Side-chain swaps in a minibinder for a PCC domain-containing protein

The target is a PCC domain-containing protein from Actinoplanes.

Target sequence: MDIESDGSRIFVRVDRGEDVVATVRLAVERLDLSAAVVTSGVGMVQAAELGSAAGGGKRSFPGLLDLSSLSGSVLRRHGTQVARLQAVLNDARNRTVGGRLIAARCHGVVGVLLAAVDLSMDVSEPPR

Starting binder sequence: SNKYPAILILVSDDFADVDIIITPDGLTIQKYASNLTEEQKEAIEKVVEKIEKKFEGKGSKDLTEEDVEELKDLAKELYDLLQKIKNQ

All structures here, and all gains, losses and ties, are computed rather than measured.

What does L8W do, given that the binder's first-strand L8 rests against target S73 and V117 and forms backbone hydrogen bonds with L119 and M121? The modelled interaction gets weaker, so leucine stays. No reliable pose emerges, but tryptophan may be too bulky to fit where the two backbones pair.

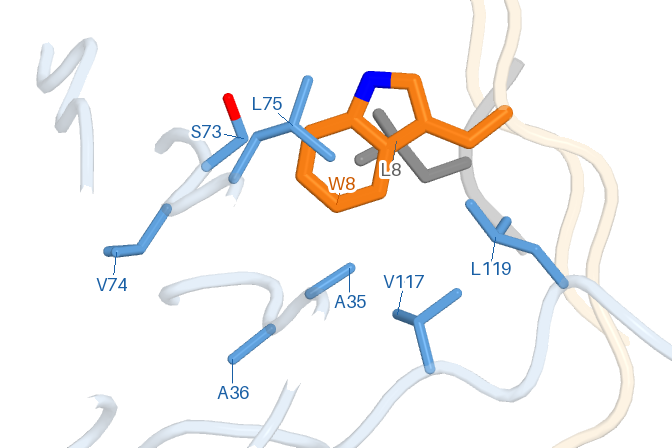
L8W near target S73, L75 and V117, with the old side chain gray, the new one orange and target residues blue. Dashes in these pictures mark polar contacts in a single prediction; the discussion ignores those that don't recur across predictions.

How do I7V, L8F and K76R fare together, when binder I7 contacts target L119, L8 contacts S73 and V117, and the helical K76 grazes V123? Computed binding goes down, and the swaps are dropped. The binder's placement is uncertain. Another ring at position 8 is a plausible cause, though this step cannot isolate it.

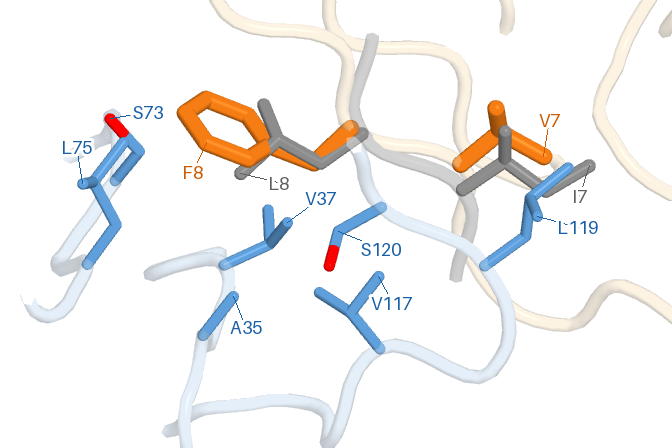
L8F and I7V near target S73, V117 and L119.

Binder S12 brushes target S124, and binder D17 forms a salt bridge with target R84. What follows from S12T with D17W? Predicted binding is about the same, and the starting design stays. T12 hydrogen-bonds to target R84, while W17 lies against R84 and R100. These gains may offset the loss of the salt bridge and of binder Y32's hydrogen bond to target Q86.

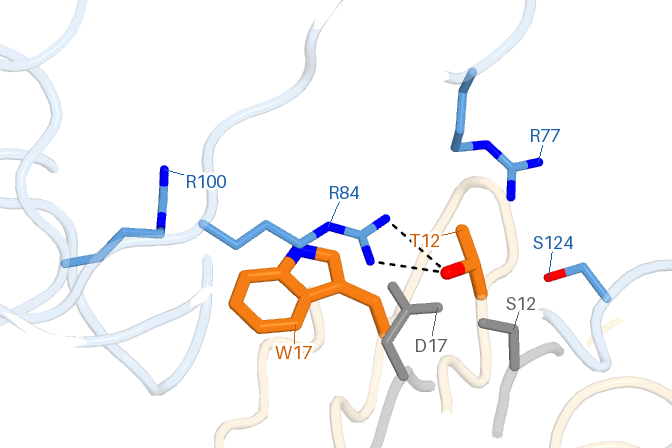
S12T and D17W near target R84, R100 and S124.

What happens with L8Y and I9V, which replace the leucine beside target S73 and V117 and the isoleucine against target M121? The pair is predicted to destabilize the complex and is discarded. There is no dependable structure to inspect, but the result is consistent with aromatic rings fitting poorly at position 8.

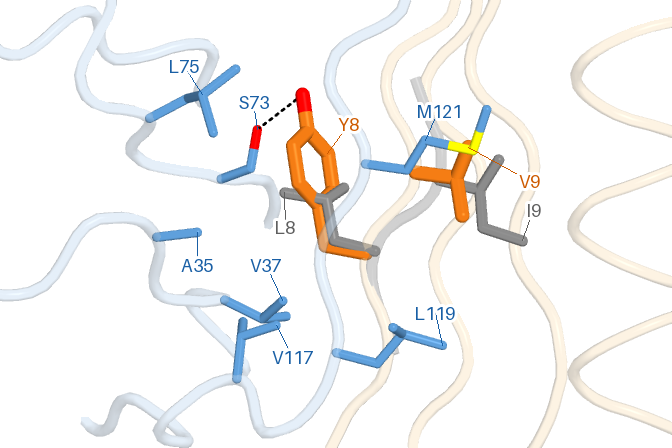
L8Y and I9V near target S73, V117 and M121.

On the binder's second strand, I21 sits against target V37 and G72. Does I21Y matter? Computed binding holds about level, so isoleucine remains. Tyrosine keeps both contacts and hydrogen-bonds to the G72 backbone, a bond that may only repay the cost of taking its hydroxyl out of water.

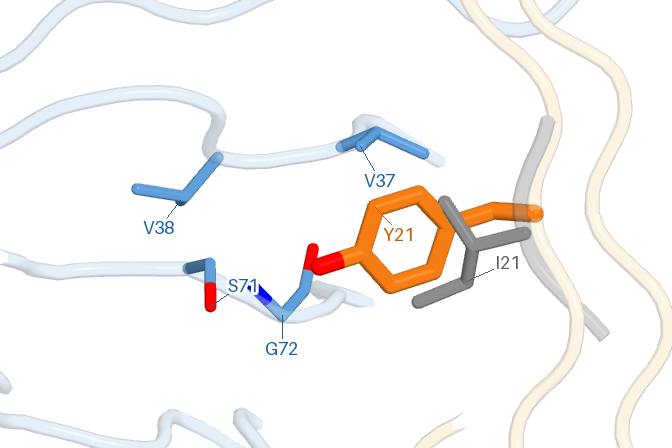
I21Y near target V37 and G72.

What is the effect of A33L, at a third-strand binder position that only just reaches target A53? The modelled interaction gets stronger, making this the best design so far. Leucine merely skims target A53, A54 and G55, so the contacts do not explain the gain.

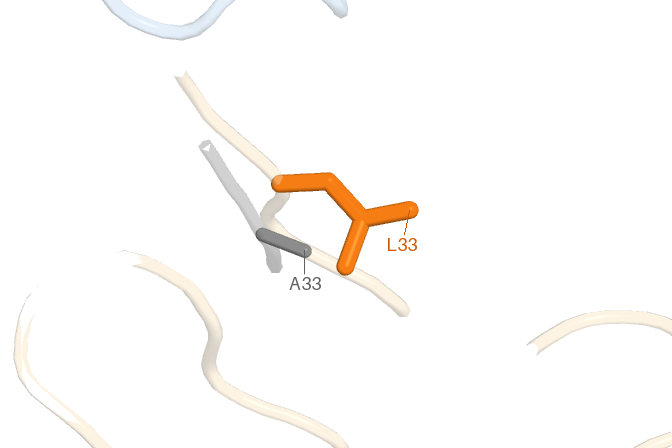
A33L, with no target residue close enough to be drawn.

Binder A6 contacts target V37 and V117, binder L10 contacts L75, and both pair with the target's backbone. What do A6M and L10R do? Computed binding goes up, and both are kept. M6 lies against target V37 and A115 and adds a backbone bond to L119. R10 still touches L75 and hydrogen-bonds to S73 and the V82 backbone, despite the nearby positive charges of target R77 and R84. Binder D17 takes over from D19 as the salt-bridge partner of R84. Longer reach may help at both positions.

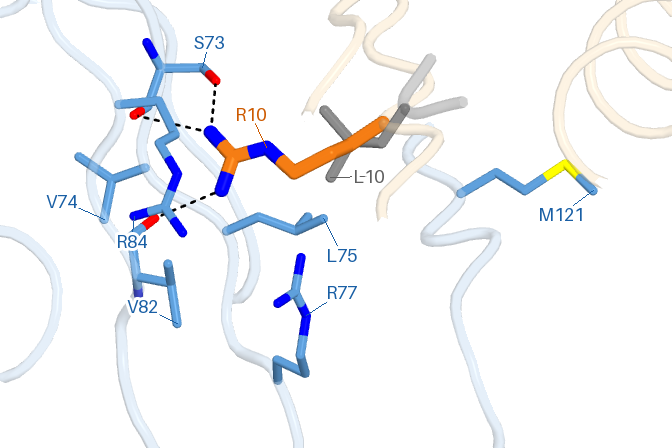
L10R near target S73, L75, R77, V82 and R84.

Binder Q30, on the third strand, hydrogen-bonds to target S71. How does Q30R compare? It is predicted to stabilize the complex and is carried forward. Arginine bonds to the backbone of target V38 instead, and the binder shifts. Its R10 gains a salt bridge with target D122 and moves away from R77, while its L8 meets V37. The benefit may come from this wider resettling.

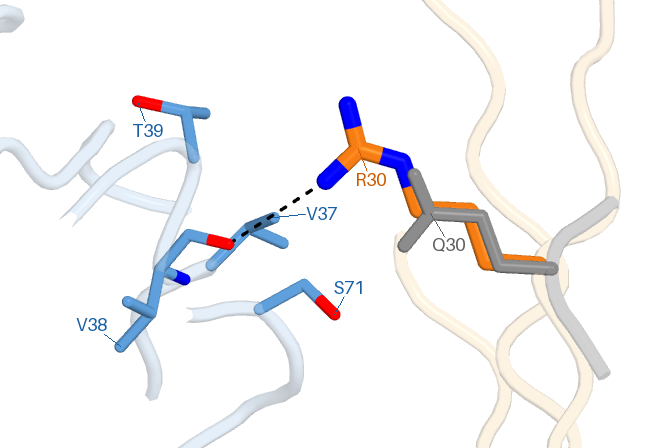
Q30R near target V38 and S71, with the old binder laid onto the new pose.

Binder L8 now nestles among target V37, L75 and V117. What does its isomer do in L8I? The modelled interaction gets much weaker, and leucine is retained. No trustworthy pose results. Isoleucine is similarly hydrophobic but branches nearer the backbone, which suggests that this site selects for shape as well as size.

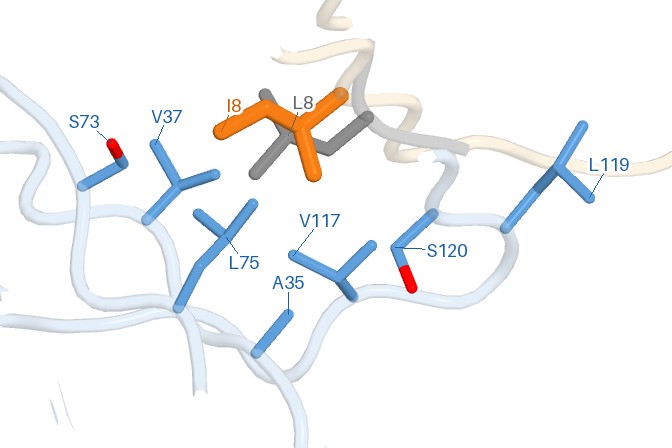
L8I near target V37, L75 and V117.

What comes of D19T with A75E, where binder D19 hydrogen-bonds to target S73 and the helical A75 lightly touches V123? Computed binding falls sharply, and neither swap is kept. The complex cannot be modelled with confidence. Glutamate might put a charge against a hydrophobic surface, or threonine might fit poorly near S73, and the step cannot separate these possibilities.

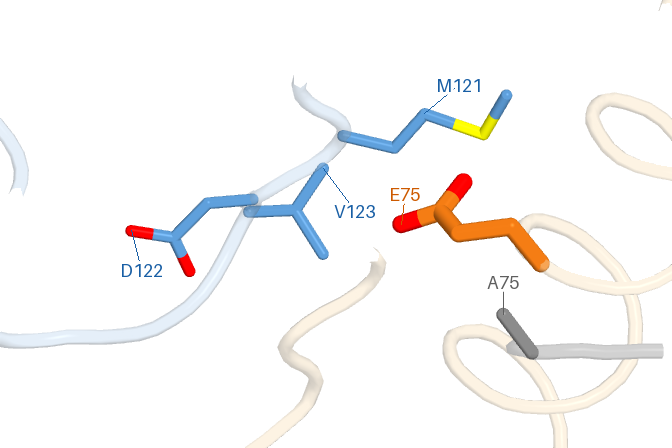
A75E near target M121, D122 and V123.

Binder M6 contacts target A115 and V117, L8 sits among V37, L75 and V117, and the loop residue S34 grazes A53. How do M6L, L8E and S34A fare? They are predicted to destabilize the complex greatly and are dropped. Burying glutamate in leucine's hydrophobic site is the likeliest cause, though the pose is unresolved and the other swaps may contribute.

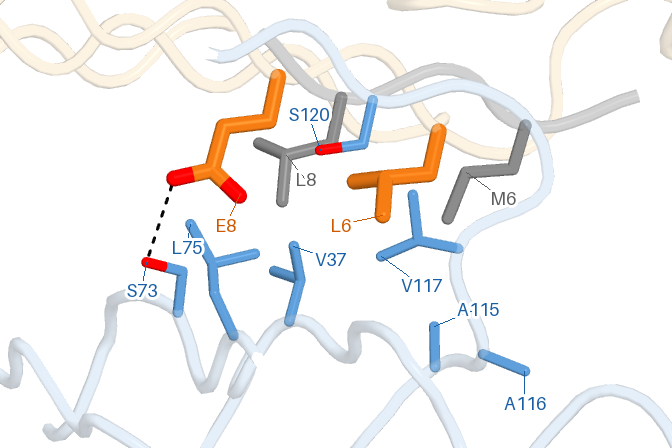
L8E and M6L near target V37, L75, A115 and V117.

What does R10F do to a binder position that bonds to target S73 and V82 and pairs its charge with D122? The modelled interaction weakens, so arginine stays. Phenylalanine touches target L75, R77, R84 and D122 and preserves the backbone pairing, but the binder shifts and its L8 loses contact with V37 and L75. Arginine's polar bonds probably help seat the whole strand.

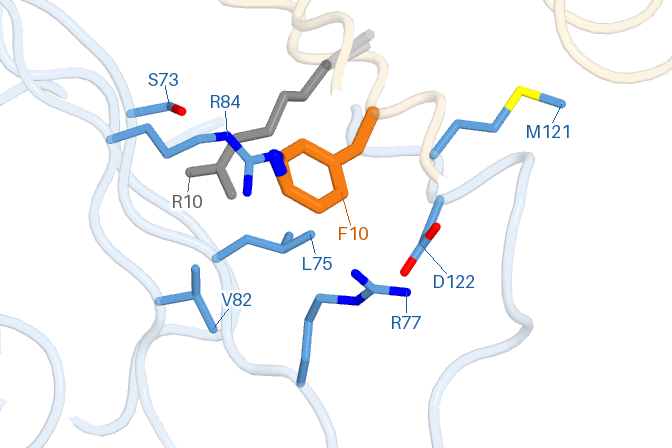
R10F near target S73, L75, R84 and D122.

Binder P5, in a loop, lies against target D118, and the helical Y79 against V123 and S124. What about P5A with Y79R? Computed binding hardly moves, and the best design so far stands. Unlike proline, alanine has a backbone NH, and its backbone bonds to D118, while R79 scarcely reaches V123. A gain and a loss may cancel.

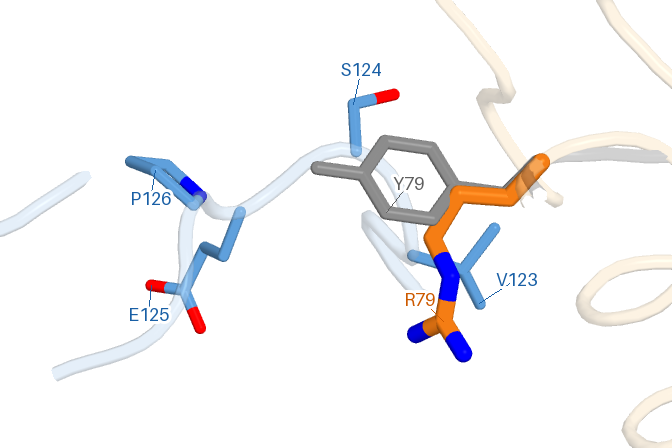
Y79R near target V123, S124 and E125.

How do P5N, D19N and Y32F fare, when binder P5 touches target D118, D19 bonds to S73, and Y32 rests on Q86 and G99? The modelled interaction strengthens, and all three are adopted. The N5 backbone bonds to D118, N19 only brushes G72 and S73, and F32 keeps the Q86 contact. The new bond or the removal of a charge may help, but hydrogen bonds to target R100 and Q86 disappear elsewhere, so the cause is unclear.

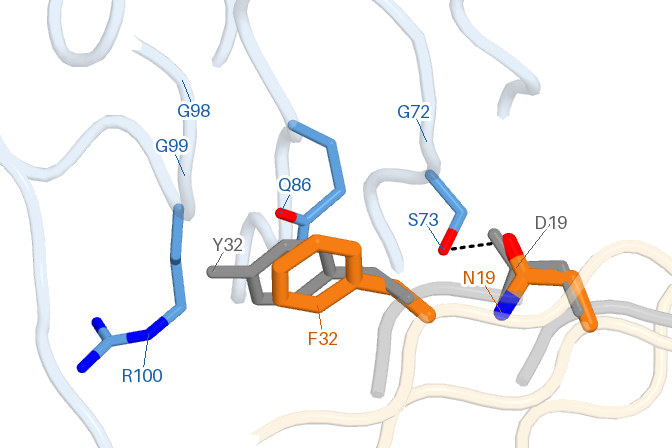
Y32F and D19N near target G72, S73, Q86 and G99.

Binder I9 leans on target M121, while the loop residue A16 has no consistent partner. What do I9M and A16G bring? They are predicted to stabilize the complex, and both are kept. M9 stays against M121, G16 comes just within reach of target A53, A54 and R84, and binder F32 gains contacts with A53, G99 and R100. Added flexibility from either swap may let the surfaces settle closer.

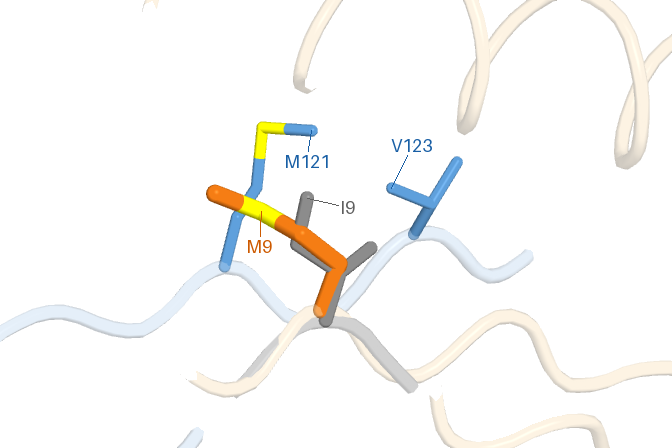
I9M near target M121 and V123.

In the best design so far, binder N19 hydrogen-bonds to target S73. What does N19H change? Predicted binding is essentially unchanged, so asparagine stays. Histidine keeps that bond and adds contact with target G72, perhaps offset by binder F32 losing its contacts with A53, G99 and R100.

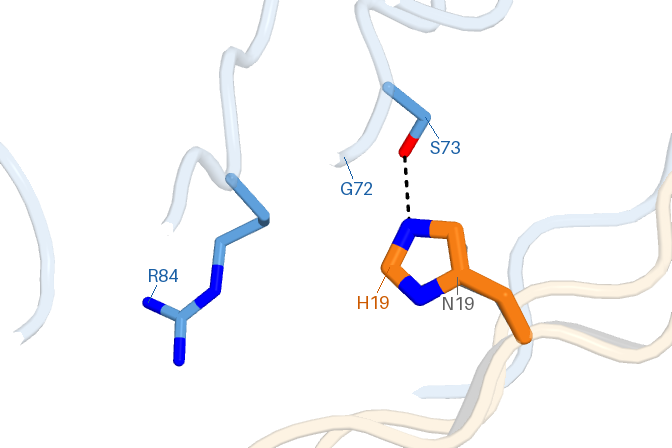
N19H near target G72, S73 and R84.

The overall best design carries P5N, A6M, I9M, L10R, A16G, D19N, Q30R, Y32F and A33L. Its computed binding is far stronger than the starting design's, and its interface is confidently predicted.

Final binder sequence: SNKYNMILMRVSDDFGDVNIIITPDGLTIRKFLSNLTEEQKEAIEKVVEKIEKKFEGKGSKDLTEEDVEELKDLAKELYDLLQKIKNQ

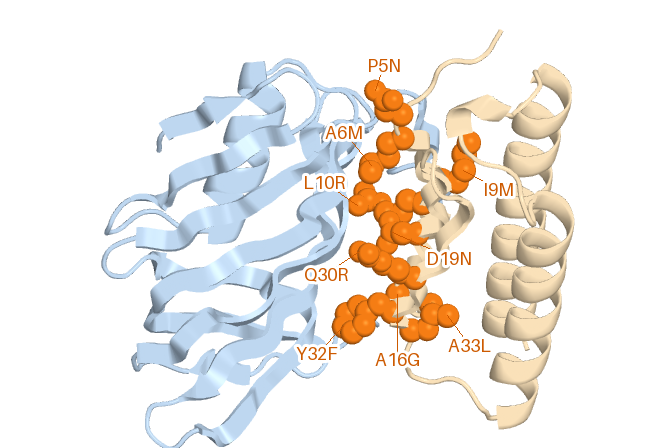
The whole final complex, with the target pale blue, the binder pale orange and side chains that differ from the start as orange spheres.

The predictions favor a binder whose first strand pairs with the target's backbone from D118 to V123. On that strand, position 8 calls for leucine against target V37, L75 and V117. Hydrophobic residues at 6, 7 and 9 cover target A115, L119 and M121, and arginine at 10 reaches S73, V82 and D122. Elsewhere in the binder, arginine at 30 and leucine at 33 each raise computed binding as single swaps, whereas N5, M6, M9, G16, N19 and F32 are supported only in combinations. The swaps to avoid are aromatic, beta-branched or acidic residues at position 8, phenylalanine in place of R10, and D19T together with A75E.